# Mutating a minibinder against an AsnC family regulator from Parvarchaeum

Target, an AsnC family transcriptional regulator from Parvarchaeum (possibly just one domain): MDQMEALIFVEVSQGASAIEIAKAVSSSENVMEVMLISGQWDLLVRLKYSSIEELSNFVVSQLRKEKGVGRTDTTIVLNKVK

Starting minibinder, 76 residues: HRLSERELRRRRQRRFILHLLQQYEQEGKFEGVEDLISDEDIVDEVLSLVPEDANNDEIMVAVAKVVRRRVAAAKQ

Folding the sequences together gives this model.
Amino acid sequence: MDQMEALIFVEVSQGASAIEIAKAVSSSENVMEVMLISGQWDLLVRLKYSSIEELSNFVVSQLRKEKGVGRTDTTIVLNKVK
Amino acid sequence: HRLSERELRRRRQRRFILHLLQQYEQEGKFEGVEDLISDEDIVDEVLSLVPEDANNDEIMVAVAKVVRRRVAAAKQ
Repeated sequence: MDQMEALIFVEVSQGASAIEIAKAVSSSENVMEVMLISGQWDLLVRLKYSSIEELSNFVVSQLRKEKGVGRTDTTIVLNKVK
Repeated sequence: HRLSERELRRRRQRRFILHLLQQYEQEGKFEGVEDLISDEDIVDEVLSLVPEDANNDEIMVAVAKVVRRRVAAAKQ
């Protein structure tokens, strides 16, 4: 059974440090990458998960609870072509 | 005829729900109750529970709740 991956777009709250939030988020074992990105989102988090419930719990109970994390939006990776 | 922003958003929401349901199927969540679980009924219920402008996080939370309840009901 292959582990699934999700991509989570994160908006950092005004006045918060994107790099400090990225460091905090990167400490979670299932988080594979945290990237600072340009545009309307500040961070992109690549997460491995084994179930939709695990993914939902990470977003609601860990990520959104991190101080300085504002809006988030999650998508799942359907397939990796390369 | 061009689709409105509302119609495009609803199409994307429906597609995301269906992808989550495919993943639940791969996880074995519906094992033993496949004949009692309707993807279309789940999609309809989720869309009725979330704001019209719900993003994927809000949809994902609603899907998890609906799936849990319907699977439990199907197994009683």

The site combined a target helix, running from Ile52 to Arg64, with the strand from Thr72 to Ile76 and nearby residues such as Met4, Tyr49 and Leu78. In the starting design, binder helix 1 lay across target Ile52, Ile76 and Leu78. Binder helix 3 began beside the strand and continued along the target helix. Every structure and outcome described here was computed, and none was measured.

## Binder helices 1 and 3 around the target helix

Trial 1, Gln26Glu, left predicted binding unchanged. Binder Gln26, in helix 1, had only grazed target Met1, and the glutamate found no lasting partner. The salt bridge from binder Asp57 to target Arg64 also disappeared, suggesting that this pairing was dispensable. The starting design was retained.

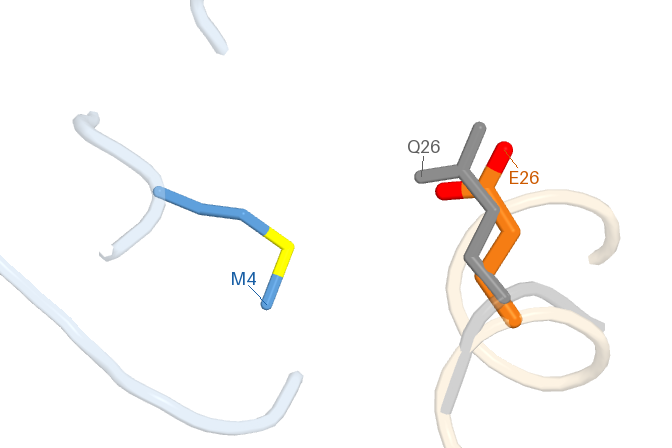
Gln26Glu near target Met4, with the old side chain in gray, the new one in orange and target residues in blue. These views use one predicted model apiece and draw its polar contacts as dashes; a bond that most other predictions lack is treated as absent in the text.

Trial 2 combined Glu27Gln/Met60Leu/Arg68Lys/Lys75Arg, and predicted binding improved. In helix 1, Glu27 had touched target Ser51 and hydrogen-bonded to the Ile52 backbone, whereas Gln27 lay against Met4 and bonded to the Ser50 backbone. In helix 3, the shorter, branched Leu60 kept methionine's contacts with target Leu55 and Ser56 but not those with Val59 and Thr74. Lys68 gave up the arginine's salt bridge to target Glu53, and binder position 75 stayed off the interface.

Elsewhere, binder Phe16 gained contact with target Ile76, binder Tyr24 packed and hydrogen-bonded with target Glu53, and binder Gln23 lost touch with target Ile52. Helix 1 may have settled more favorably, but no single mutation could take the credit. All four were carried forward in the best design so far.

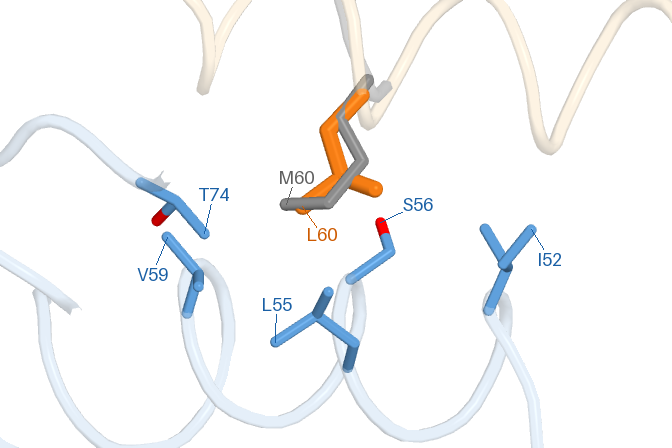
Met60Leu with target Ile52, Leu55, Ser56, Val59 and Thr74.

Val61Ile, in trial 3, was predicted to be harmless. The valine in helix 3 had only brushed target Ser56 and Val60, while isoleucine, larger by one carbon, rested against Val60. This extra hydrophobic contact brought no evident benefit, and valine stayed.

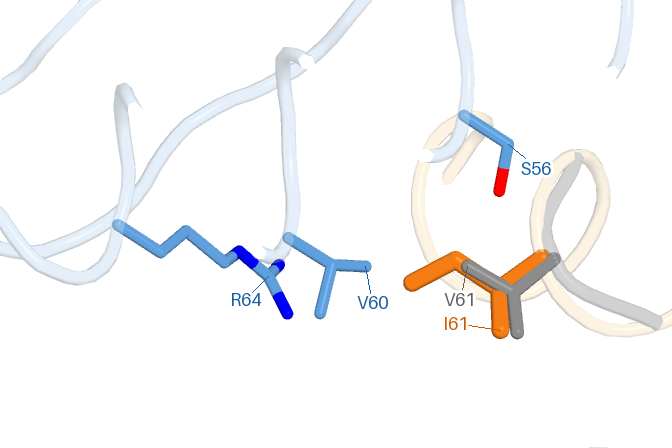
Val61Ile with target Ser56, Val60 and Arg64.

Trial 4, Leu20Met/Gln27Glu/Asn56Asp/Leu60Met, greatly reduced predicted binding and was discarded. The binder could not be placed reliably, so its new contacts were unknown. Two mutations simply restored starting residues. The others replaced Leu20, which had spanned target Ile52 and Ile76, and put a negative charge at binder position 56, next to target Asp73. Either could have hurt, but neither was tested alone.

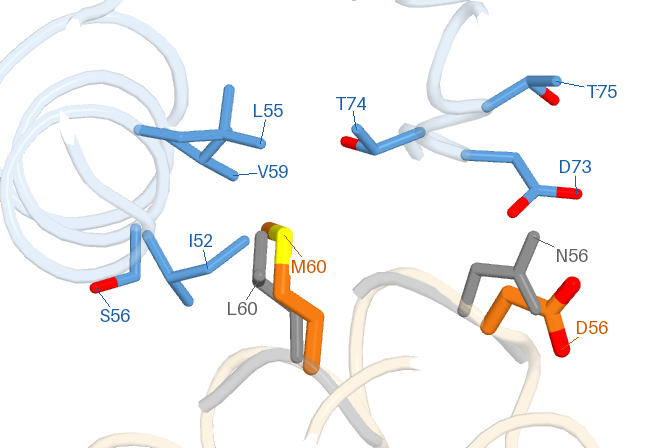
Leu60Met and Asn56Asp with target Ile52, Leu55, Ser56, Val59 and Asp73 to Thr75.

In trial 5, Phe16Val/Leu20Val/Tyr24Lys/Gln27Glu was predicted to destabilize the complex severely. No trustworthy arrangement emerged, and the set was dropped. Binder Phe16, Leu20 and Tyr24 had together covered target Ile76 and Ile52. Two small valines and a lysine plausibly left too little hydrophobic surface for that job, although the individual effects could not be separated.

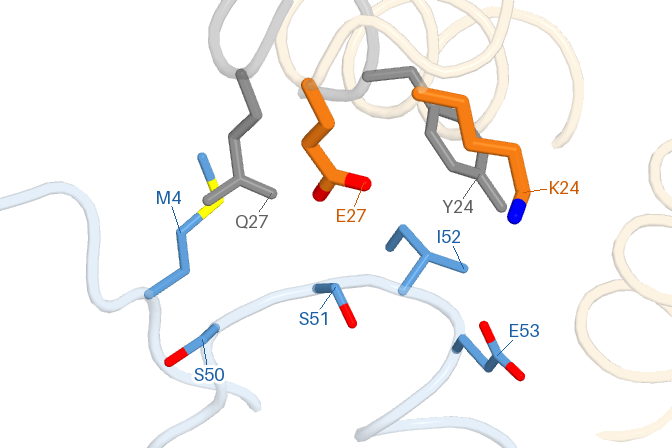
Gln27Glu and Tyr24Lys with target Met4 and Ser50 to Glu53.

Trial 6, Tyr24Glu/Val33Ile/Leu36Glu/Val43Ala, made no appreciable difference to predicted binding. Glu24 lost the tyrosine's contacts with target Glu53, but lay against Ser51 and Ile52 and hydrogen-bonded to the Ile52 backbone. Binder loop positions 33 and 36 and helix 2 position 43 had no stable target contact before or after.

Binder Lys29 traded its salt bridge with target Glu53 for a bond to the Ser50 backbone, and binder Val63 and Ala64 reached target Ile52. Meanwhile, binder Gln23 and Gln27 lost their hydrogen bonds to the target. Gains and losses may have cancelled, and the mutations were not kept.

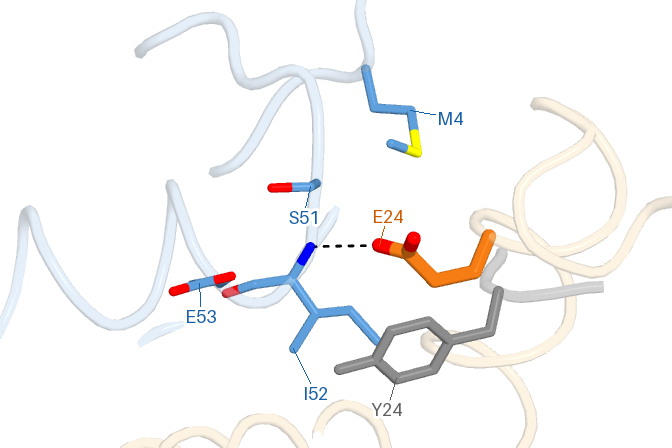
Tyr24Glu with target Met4, Ser51, Ile52 and Glu53.

## The start of binder helix 3 and the target strand

With Asn56Gln in trial 7, predicted binding was unchanged. Both residues hydrogen-bonded through their own backbone to target Asp73 and also bonded to the Thr74 backbone. The longer glutamine exchanged packing against target Thr74 for a hydrogen bond to Thr75, while binder Leu60 picked up contact with Thr74. Either amide seemed to suit the strand, and asparagine remained.

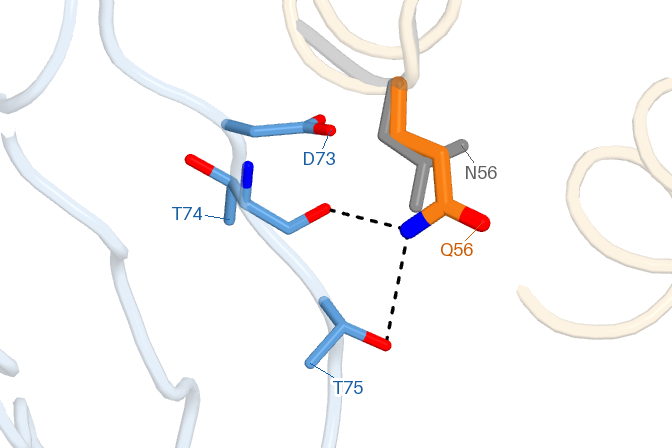
Asn56Gln with target Asp73, Thr74 and Thr75.

Trial 8, Asp57Glu, was predicted to be very harmful. Binder Asp57 had nestled against target Val59, Thr72 and Asp73, hydrogen-bonding to both the Thr72 and Thr74 side chains and to the Thr74 backbone. Glutamate kept most of this, along with the salt bridge to target Arg64, but its backbone partner became Asp73 and it now also pressed against Thr74. Binder Leu60 gained contact with target Ile52.

These contacts did not explain so large a loss. One possibility is that the extra methylene fitted poorly in a tight polar niche. Aspartate was retained.

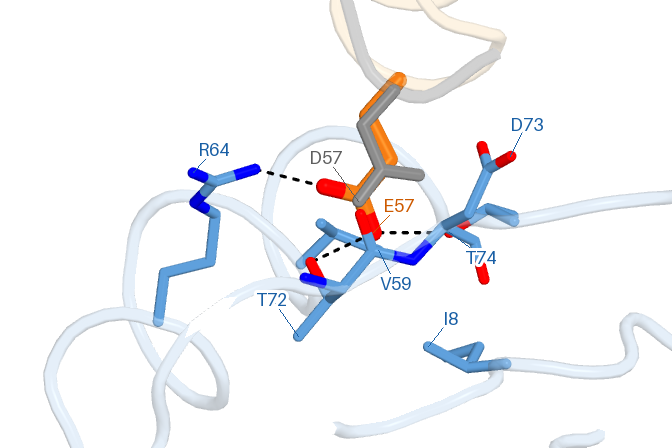
Asp57Glu with target Ile8, Val59, Arg64 and Thr72 to Thr74.

Asp57Ser, in trial 9, reduced predicted binding, though less than glutamate had. Serine hydrogen-bonded to both target threonines and to the backbone from Thr72 to Thr74, but reached neither Val59 nor Arg64. Binder Asn56 lost its packing against target Thr74, while binder Leu60 and Val61 gained contact with target Thr74 and Val60, respectively. Taken together, the two rejected substitutions suggested that neither charge nor hydrogen bonding was enough without aspartate's particular reach and shape.

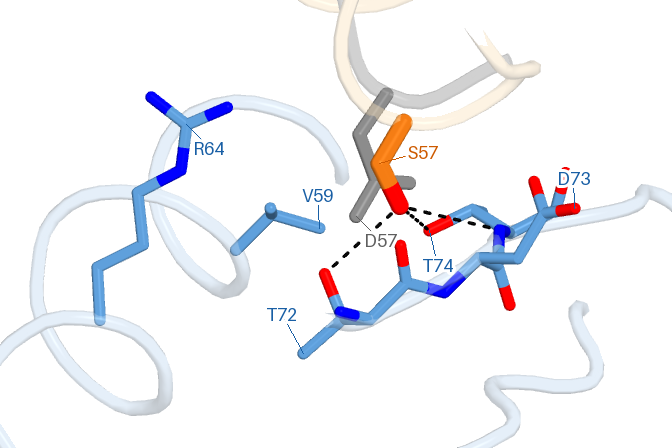
Asp57Ser with target Val59, Arg64 and Thr72 to Thr74.

Trial 10, Asn56Ser, was predicted to destabilize the complex. Serine preserved the backbone-mediated bonds with target Asp73 and Thr74 and added a bond to Asp73. However, it no longer packed against Thr74, and binder Asn55 lost its contact with target Asp73. Since glutamine had been tolerated, serine was perhaps too short to fill this position, and it was not adopted.

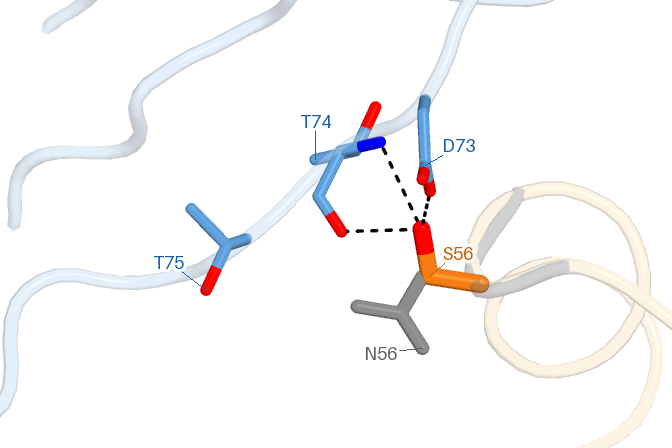
Asn56Ser with target Asp73, Thr74 and Thr75.

In trial 11, Asn55Asp sharply reduced predicted binding. Binder Asn55, in the loop before helix 3, had hydrogen-bonded to the backbone of target Thr72 and leaned on Asp73. Aspartate made only glancing contact with Thr72, and binder Asn56 and Asp57 both lost interactions with target Asp73.

Aspartate is about the size of asparagine but lacks its side-chain hydrogen bond donor and carries a negative charge. Losing that donor and adding charge beside target Asp73 probably loosened the whole segment. Asparagine stayed.

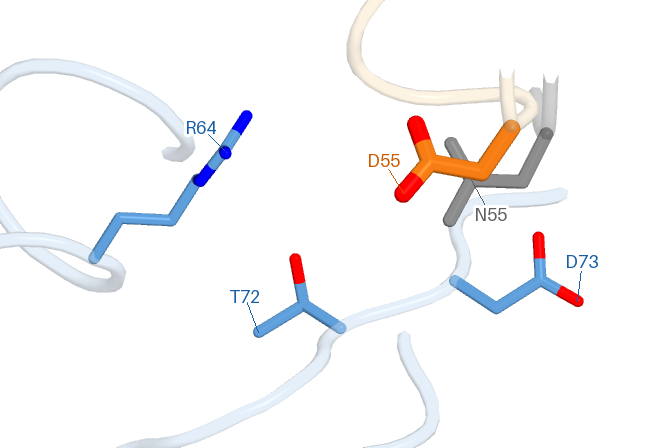
Asn55Asp with target Arg64, Thr72 and Asp73.

Trial 12 brought Leu20Tyr/Asn55Tyr/Asn56Leu/Ala64Thr, a combination predicted to be highly harmful. The modelled placement was too uncertain to read contacts from. Both binder asparagines that had bonded to the target strand were gone, a bulky ring replaced the leucine over target Ile52 and Ile76, and threonine replaced an alanine near target Ser56. Losing the amides was a plausible but unproven cause, and nothing was carried forward.

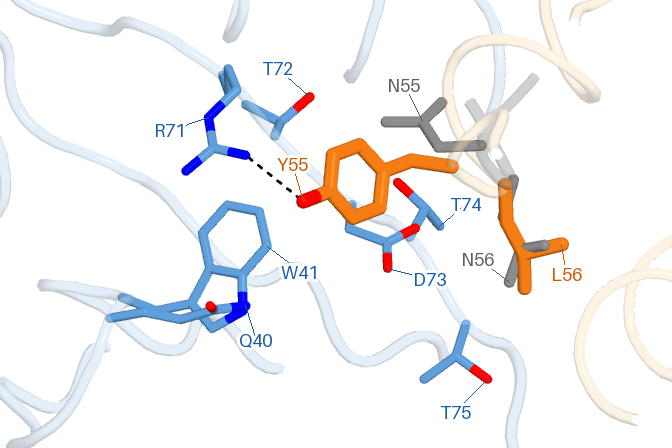
Asn56Leu and Asn55Tyr with target Gln40, Trp41 and Arg71 to Thr75.

Phe16Trp/Gln27Leu/Asn56Asp/Asp57Arg, in trial 13, greatly reduced predicted binding and gave no dependable model of the complex. Arginine put a long, positive side chain where even glutamate had fared badly, making it a natural suspect. Yet this rejected set also enlarged the ring over target Ile76, removed the amide bonded to target Ser50 and added an acid beside target Asp73.

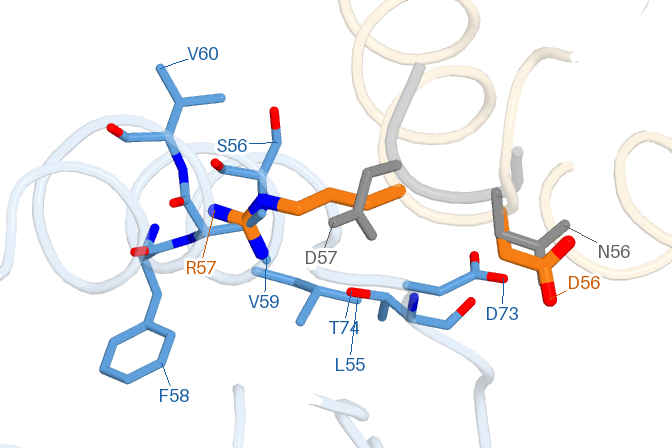
Asp57Arg and Asn56Asp, laid onto the earlier design's pose, with target residues including Val59, Val60, Asp73 and Thr74.

## Around target Ile52 and Leu78

Trial 14, Ala64Val, was predicted to stabilize the complex. The alanine in helix 3 had scarcely reached target Ser56, whereas valine packed against Ile52, and binder Gln23 regained its own contact with that residue. The two added methyl groups probably helped bury a hydrophobic side chain already partly covered by binder Leu20 and Tyr24. Val64 joined the best design so far.

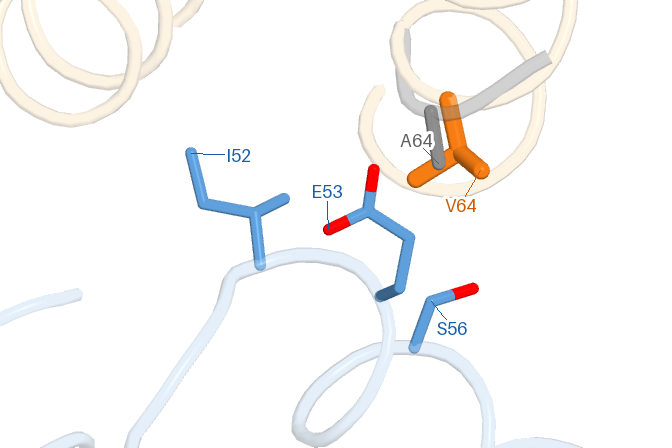
Ala64Val with target Ile52, Glu53 and Ser56.

In trial 15, His19Trp/Gln27Thr/Asn55Ser/Val64Phe reduced predicted binding by a wide margin. Without a credible placement, the cause remained open. Large aromatic rings may have crowded target Leu78 and Ile52, or the shorter threonine and serine may have missed the target backbone at Ser50 and Thr72. None of these mutations was kept.

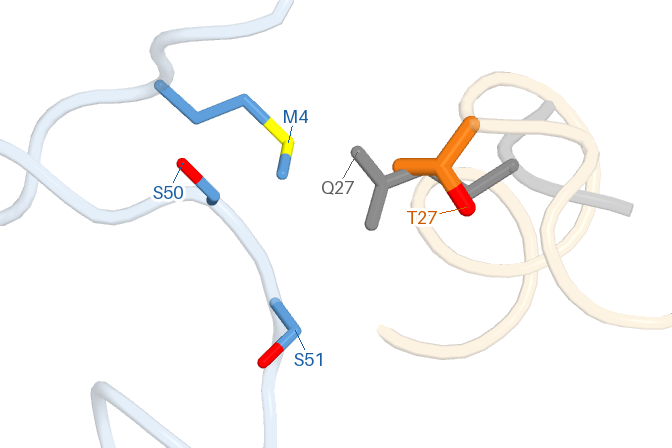
Gln27Thr with target Met4, Ser50 and Ser51.

Trial 16, His19Gln, left predicted binding about where it was. Glutamine in helix 1 lay against target Leu78 just as histidine had, which suggested that this contact did not need a ring. Histidine remained.

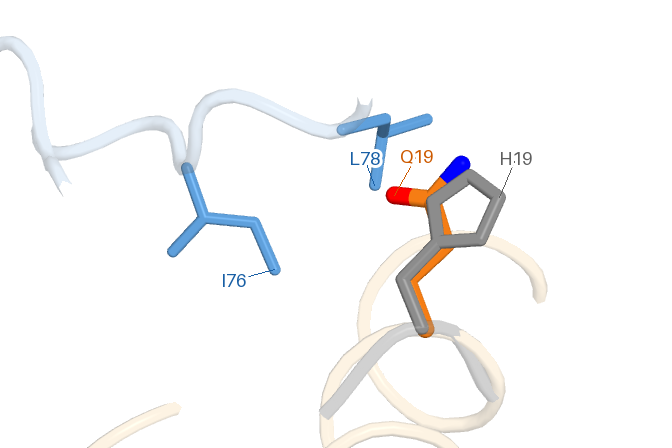
His19Gln with target Ile76 and Leu78.

## The whole interface

The best design overall carried Glu27Gln/Met60Leu/Ala64Val/Arg68Lys/Lys75Arg. Its predicted binding was improved over the start, and its interface was modelled with confidence.

Final sequence: HRLSERELRRRRQRRFILHLLQQYEQQGKFEGVEDLISDEDIVDEVLSLVPEDANNDEILVAVVKVVKRRVAAARQ

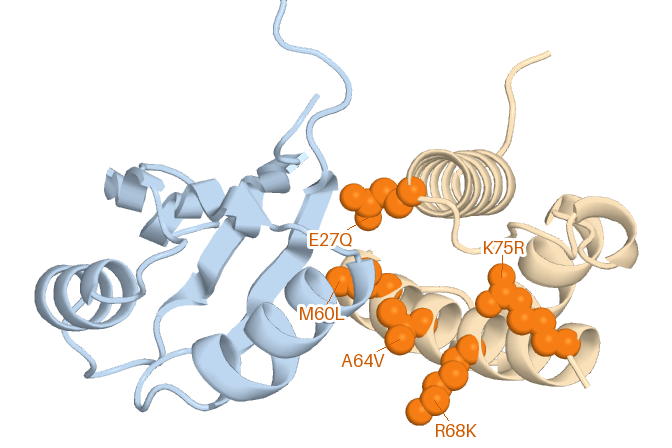
The final complex, with the target in pale blue, the binder in pale orange and side chains that differ from the start as orange spheres.

Against the target strand from Thr72 to Thr74, the predictions favored a closely fitted polar segment: a neutral asparagine at binder position 55, asparagine or glutamine at 56, and aspartate at 57. The aspartate's fit seemed to matter more than its salt bridge to target Arg64, which was absent from the final model.

Over target Ile52 and Ile76, they favored hydrophobic cover from binder Phe16, Leu20 and Val64, although only the valine's benefit was isolated. Binder Leu60 against the target helix and Gln27 at the target's Ser50 backbone belonged to a helpful combination, and binder Gln23 supplied a hydrogen bond to target Tyr49. There was more freedom at binder positions 19, 26 and 61, and at 24 in one combination.

The predictions argued against an acid at binder position 55, serine at 56, and glutamate or serine at 57. They also disfavored every combination that replaced Leu20 or altered the binder's 55 to 57 segment.